Side-chain changes in a minibinder against dynactin subunit 6

The binder covered a mixed surface on dynactin subunit 6 from Dothideomycetes: a helical stretch where aliphatic side chains lie among lysines, neighbouring strands carrying basic residues, and loops that present a tryptophan and several glutamates.

The target sequence was: MSGDTSNRQSSSSNPRPSSKRLSTAPTAPRAPTNLDPTCTIASHALLTGHYSISVGANAILHPYSKIVSSQGLVEIGEGSMLWEKSVVGIDGVGGLEAGAEEKVTHLGKNVVVETGAIVEAGVVIGNGTLVESFTRIGEGSVIGKYCKIMTQISLSPGSVLEDYTIVYGPNQRRKDKTMERNHLVEDIKAAAHQKQIKGLQQLIPSNLAKWQTA

The starting design, a helical minibinder of 91 residues, was: MTLLEKLEKLKELMENAANFSKEKLDEFIRLMEEHKDDEDFSIYLTSAFLQALDYIVDPNEELFKEREKIMKEGFDLQKLIELAKKHFENN

In silico complex, binder last:
Amino acid sequence: MSGDTSNRQSSSSNPRPSSKRLSTAPTAPRAPTNLDPTCTIASHALLTGHYSISVGANAILHPYSKIVSSQGLVEIGEGSMLWEKSVVGIDGVGGLEAGAEEKVTHLGKNVVVETGAIVEAGVVIGNGTLVESFTRIGEGSVIGKYCKIMTQISLSPGSVLEDYTIVYGPNQRRKDKTMERNHLVEDIKAAAHQKQIKGLQQLIPSNLAKWQTA
Amino acid sequence: MTLLEKLEKLKELMENAANFSKEKLDEFIRLMEEHKDDEDFSIYLTSAFLQALDYIVDPNEELFKEREKIMKEGFDLQKLIELAKKHFENN
């Protein structure tokens, strides 16, 4: 039973490494970013965290919007918009233990996250879905395409919405049969979304270069 | 209107869509008529109107069925505007 413990000396007797390897200023702020050259990242928008952050073509991050990759990678699809004070990728339950499985957050194409809305880590949102102001999409939820979550509604963690679902109150859901059955309405909304992108690209100076340090 | 003014108006109309009121309907109608020759802005206005209309139709089974009946005949913006007018006249 008398094991010699001298060979475990590499533990706390190792002083924390000197910062000599970091004598030069860091070249990148945090996680790897994959930012399409056509995306717009406004002043005061914030990208933070440890995992990769991808932002697709023509996506728009409004001032004070925030992407958090601390729980897993975050992907923002082509043409998607994050409005002021919206947050994507934030941990839904504080204090998760180390070793928790990575929670990938994915927004498809032309997803709109309106002012003050919160999309928690691990959420997947299909193309064309509208997350209205001050909503909260609970951790790990799976949201189909062309859904609409009306303002101030909170979805519980792990919620599953089929394509074309409208959430208009607590436990109140309806299929958007007009959108599902009539592609002309879908086309009109898509065309308006594209025009809005082009207008906002002219109005919002992009601070993209700030985030492409390497 | 300049491009900036059009986009600011659209943002105003699309924000707070949960409060779709008779006054907002009247403003949509006015703007659609005023800008009928501006194809791009007309598309913006139509999309914003459809999104606002969802707020009164989606929670109401009767209105949802009426919109469904209208849409079976093909997209008809004027009939959808009349549906909204009827809703506000009956309330």

All structures and binding outcomes here were predicted by computer, not measured.

The first step, Y44M in the binder's third helix, raised predicted affinity sharply and was kept. Tyr44 had rested against Ala192, Lys195 and Gln196 of the target and hydrogen bonded to the backbone there. Methionine touched the same residues without those bonds, while binder Leu3 now reached target Gly199, Gln202 and Leu203. Some contacts elsewhere were lost, but the slimmer, flexible side chain may have let the helices settle together better.

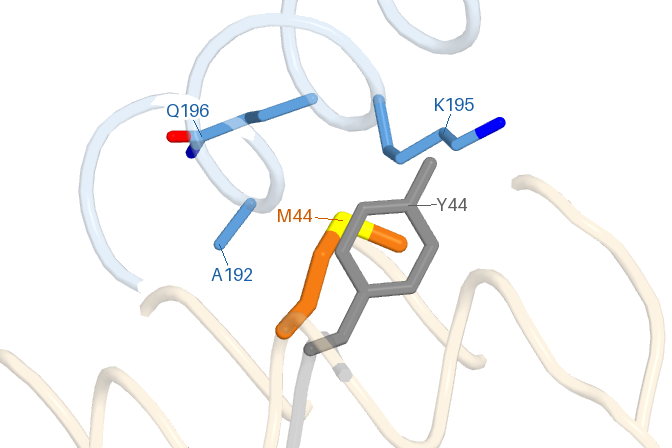
Y44M beside target Ala192, Lys195 and Gln196, with the old side chain gray, the new one orange and target residues blue. These views use one predicted model apiece and draw its polar contacts as dashes; the text goes by what most predictions agree on, which may be fewer bonds.

D40Q/Q51Y, in the same helix, was computed to be highly unfavorable and was dropped. Binder Asp40 had formed a salt bridge with target Lys195, and Gln51 had leaned on target Lys148. The variant could not be placed reliably, so its contacts are unknown, although a neutral glutamine could not have preserved the charge pair.

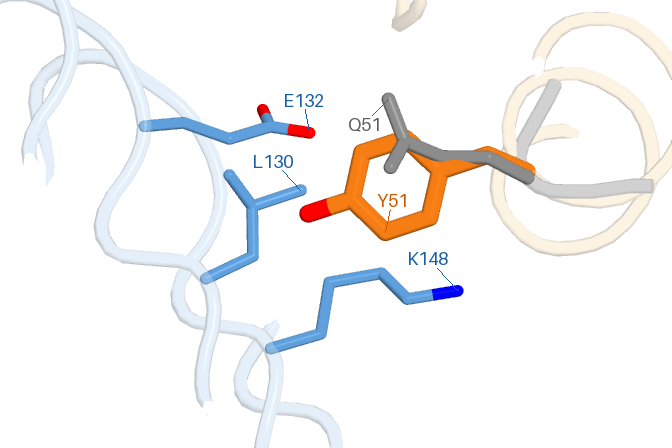
Q51Y, laid onto the earlier design's pose, near target Leu130, Glu132 and Lys148.

With S47E/E68W, the modelled interaction got much weaker, and neither change was retained. Glu47 paired with target Lys189, which serine had only grazed, and Trp68 reached target Lys177 and Thr178 from a previously unengaged position in the fourth helix. However, binder Asp54, Phe64 and Met71 lost their respective contacts with target Arg174, Lys177 and Asn182. The larger side chains perhaps gained their partners by displacing their neighbours.

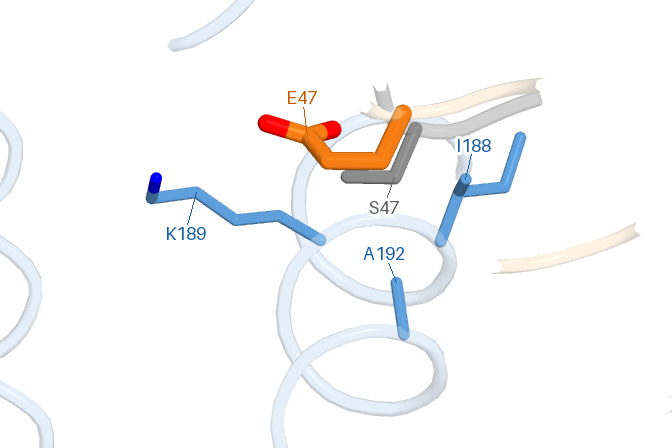
S47E beside target Ile188, Lys189 and Ala192.

M71L/F75K, in the fourth helix and the following loop, lowered predicted affinity steeply and was discarded. Met71 had lain against target Thr178 and Asn182, which leucine scarcely reached. Phe75 had covered target Leu184 and Ile188, whereas lysine found no lasting partner. Uncovering that hydrophobic patch is a plausible cause, though the two changes were not separated.

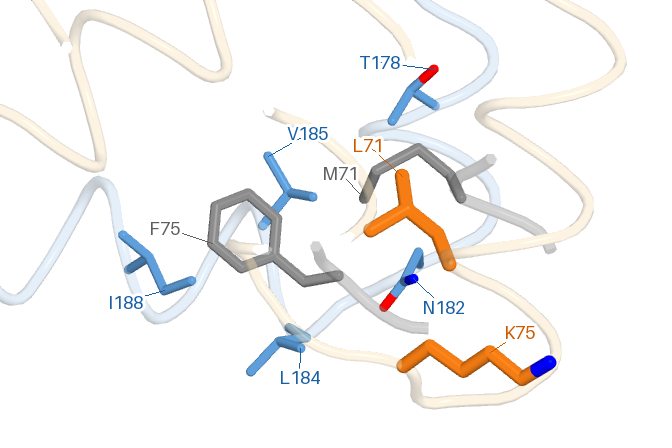
M71L/F75K with target Thr178, Asn182, Leu184, Val185 and Ile188.

Q51Y alone was expected to give a much weaker binder, leaving the Y44M variant as the best design so far. Tyrosine kept glutamine's contact with target Lys148 and added Lys189, but binder Phe64 and Met71 came away from target Lys177 and Asn182. A rigid ring here may be hard to accommodate without disturbing the fourth helix.

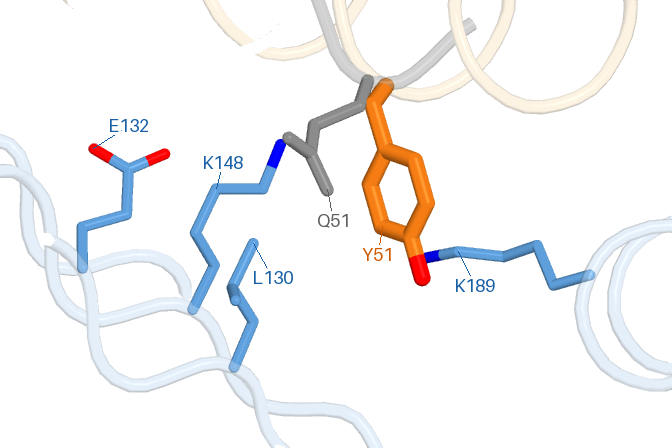
Q51Y among target Leu130, Glu132, Lys148 and Lys189.

Y55H, further along the third helix, was computed to be favorable and was carried forward. Like tyrosine, histidine hydrogen bonded to target Glu132 and lay against Met150. Binder Gln51 also gained a backbone hydrogen bond with target Lys148, suggesting that the smaller ring did the same job while allowing a closer fit nearby.

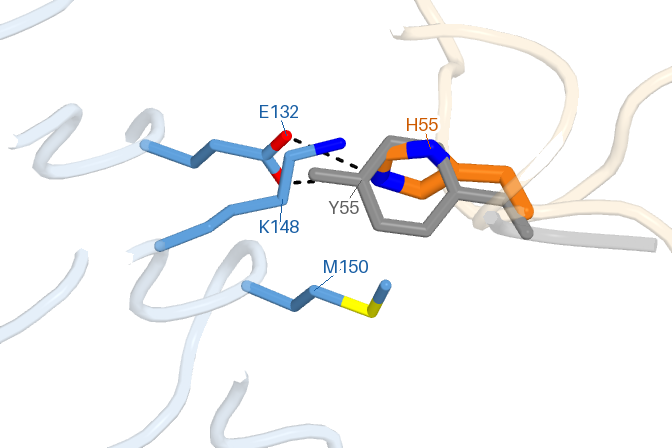
Y55H beside target Glu132, Lys148 and Met150.

E15L/K72D strengthened the modelled interaction, and both changes were kept. In the first helix, Glu15 had lacked a stable partner, whereas leucine settled against target Trp83 and Glu114. Binder Met14 also met Trp83, and Gln51 gained hydrogen bonds to target Glu114 and Glu132. In the fourth helix, aspartate removed a positive charge near target Arg181, though it hardly touched that residue. Better packing, relief of repulsion or both could account for the gain.

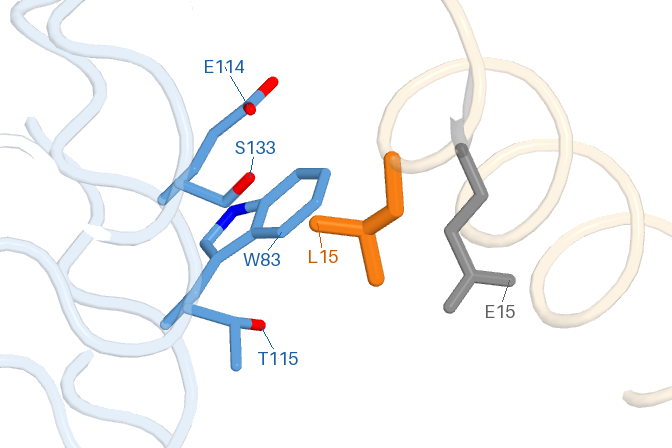
E15L near target Trp83, Glu114, Thr115 and Ser133.

L50Y/Q51K left predicted affinity about where it was and was not adopted. Binder position 50 exchanged contact with target Lys189 for Val185. Lys51 made salt bridges to target Glu114 and Glu132, but glutamine had already hydrogen bonded to both, so there may have been little to gain.

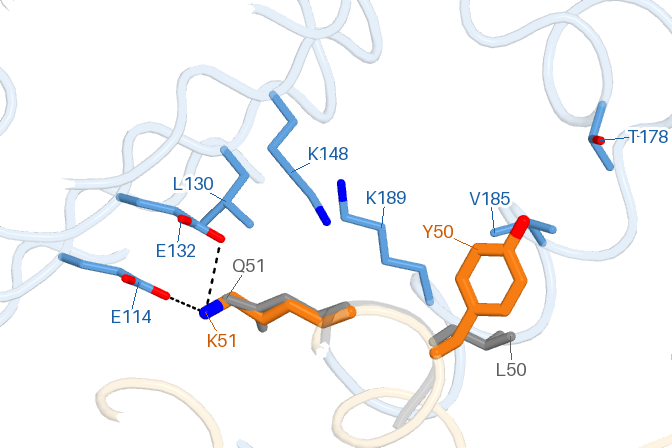
L50Y/Q51K with target Glu114, Glu132, Val185 and Lys189.

M14R, in the first helix, was computed to be roughly neutral, so methionine stayed. Arginine remained against target Trp83 and added a salt bridge to Glu114 and a hydrogen bond to Gln196, while binder Leu15 lost contact with Glu114. That loss, and the cost of stripping water from a charged group, may have offset the new bonds.

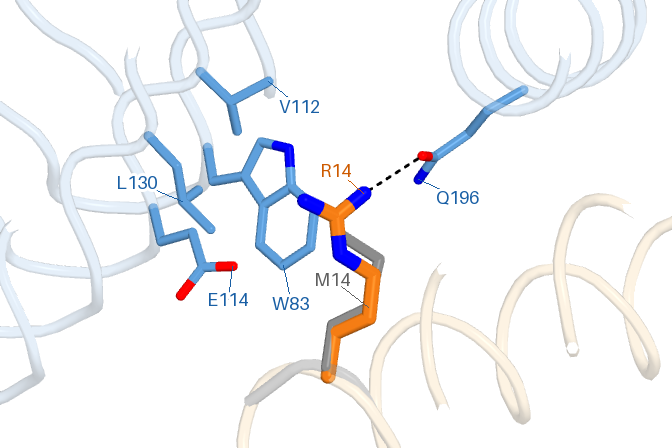
M14R beside target Trp83, Glu114 and Gln196.

L4E/M14R made no appreciable difference to the modelled interaction and was set aside. Arg14 repeated its exchange of contacts, and Glu4, near the start of the first helix, lay against target Leu203 as leucine had.

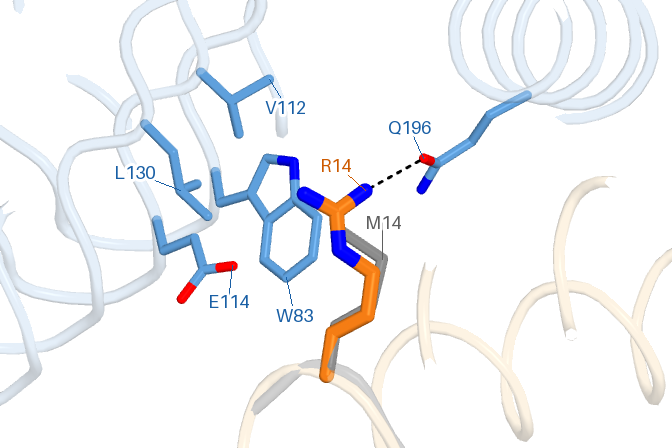
M14R, from the L4E/M14R variant, with target Trp83, Glu114 and Gln196.

After Q51R/F64V, predicted affinity was essentially unchanged, and the pair was not kept. Arg51 replaced glutamine's hydrogen bonds to target Glu114 and Glu132 with salt bridges, and Val64 rested on target Arg174, which phenylalanine had only brushed. Binder Met14 and Leu15 both lost contact with target Trp83, so gains and losses may have cancelled.

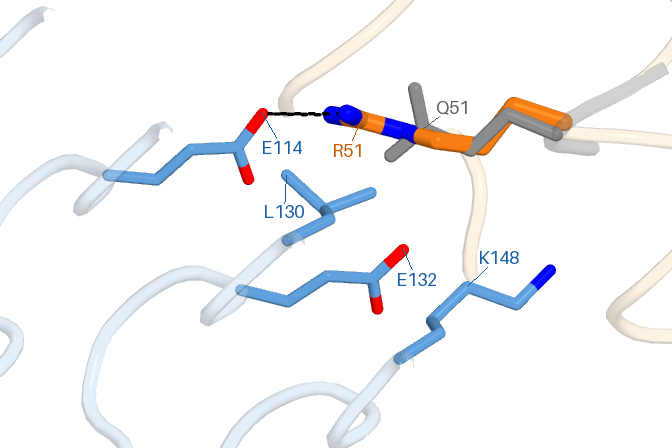
Q51R among target Glu114, Leu130, Glu132 and Lys148.

The I56L/M71I variant was expected to bind about as well as the best design so far and did not replace it. Binder position 56 had no lasting target contact with either side chain. Ile71 preserved methionine's contacts with target Thr178 and Val185 and its backbone hydrogen bond with Asn182, consistent with one hydrophobic residue standing in for another.

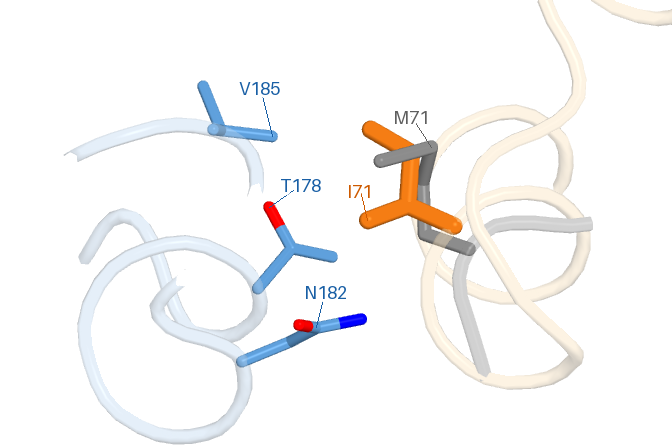
M71I beside target Thr178, Asn182 and Val185.

L4E by itself had little effect on predicted affinity and was not taken up at this step. Glutamate still touched target Leu203, presumably because its methylene groups could supply the modest packing that leucine had provided.

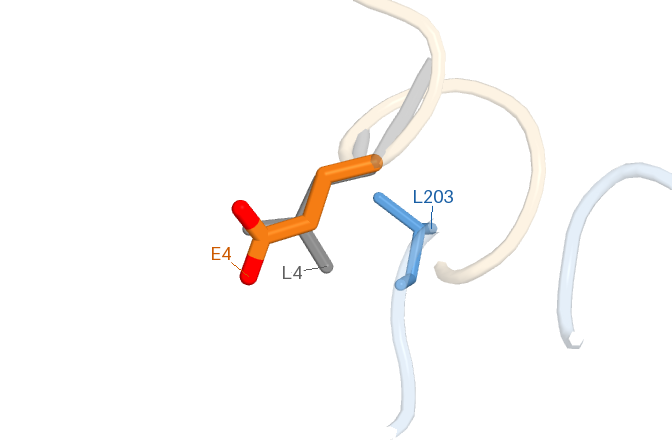
L4E next to target Leu203.

With L4E/D58A, predicted affinity rose, and both changes were carried forward. Position 4 stayed against target Leu203. Asp58, at the end of the third helix, had held no steady contact, whereas alanine sat against target Tyr168 and made a backbone hydrogen bond with Arg174, as binder Asp54 lost its own. Binder Pro59 also met Tyr168, while Glu61 formed a salt bridge with Arg174 and Phe64 leaned on it. Since L4E alone had been neutral, D58A probably drove the gain, perhaps because a small, uncharged residue could approach the target's strands more closely.

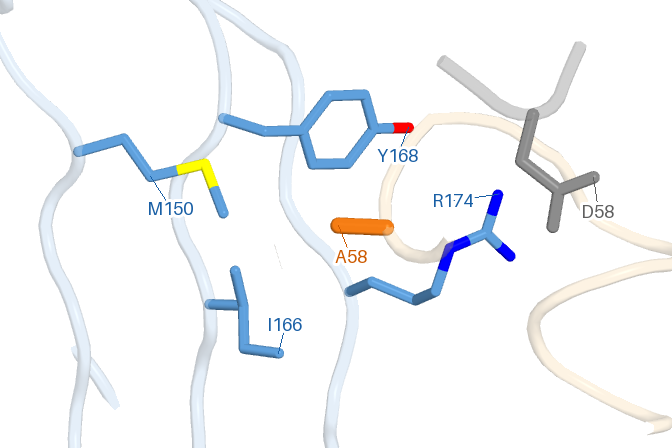
D58A, with the old binder laid onto the new pose, near target Met150, Ile166, Tyr168 and Arg174.

M14R/K24R left the modelled interaction about as strong as before and was not retained. Arg14 again kept target Trp83 and reached Glu114 and Gln196, while binder Leu15 came off Glu114. Position 24, in the binder's second helix, did not engage the target as either lysine or arginine.

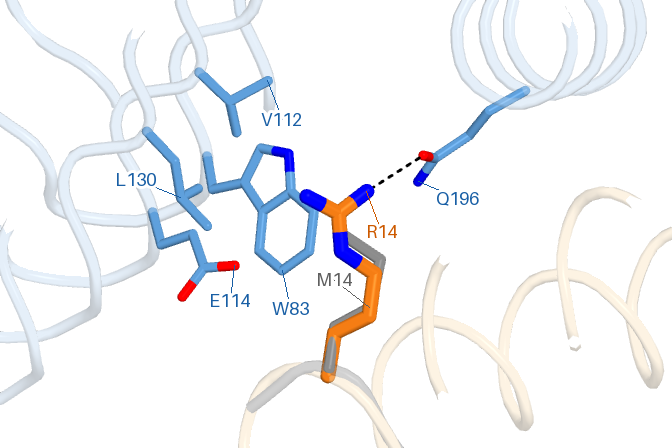
M14R, from the M14R/K24R variant, with target Trp83, Glu114 and Gln196.

Q51K alone was computed to be about neutral, and glutamine stayed. Lysine kept the contact with target Leu130 and turned the hydrogen bonds to Glu114 and Glu132 into salt bridges. This acidic site apparently suited a flexible hydrogen bond donor whether or not it was charged.

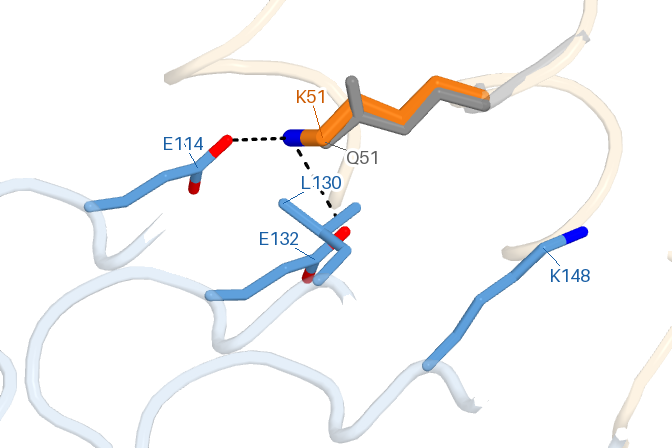
Q51K among target Glu114, Leu130, Glu132 and Lys148.

The best design overall carried L4E/E15L/Y44M/Y55H/D58A/K72D. Its interface was predicted with confidence, and it was expected to be a far stronger binder than the start.

Its sequence was: MTLEEKLEKLKELMLNAANFSKEKLDEFIRLMEEHKDDEDFSIMLTSAFLQALDHIVAPNEELFKEREKIMDEGFDLQKLIELAKKHFENN

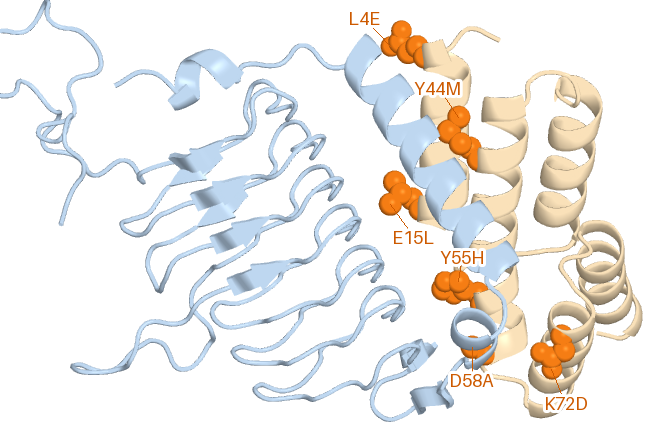
The whole final complex, with the target pale blue, the binder pale orange and side chains that differ from the start as orange spheres.

Along the target's helical stretch, the predictions favor nonpolar packing from binder Leu3, Leu7, Ile43 and Phe75, with methionine or isoleucine at 71 and, especially, methionine over tyrosine at 44. At the target's loops, they favor binder Met14 and Leu15 against Trp83, a flexible polar donor at 51, and histidine over tyrosine at 55. Beside target Tyr168, they prefer a small, uncharged residue at 58. Charges in the best model were largely complementary: binder Asp40, Asp54, Glu61 and Asp72 paired with target Lys195, Lys148, Arg174 and Arg181, and binder Lys11 and Arg67 with target Glu84 and Asp176.

The predictions argue against tyrosine at 51, against the added bulk of S47E/E68W, and against giving up hydrophobic contact as in M71L/F75K. Extra salt bridges from positions 14 and 51 were tolerated but brought no predicted gain.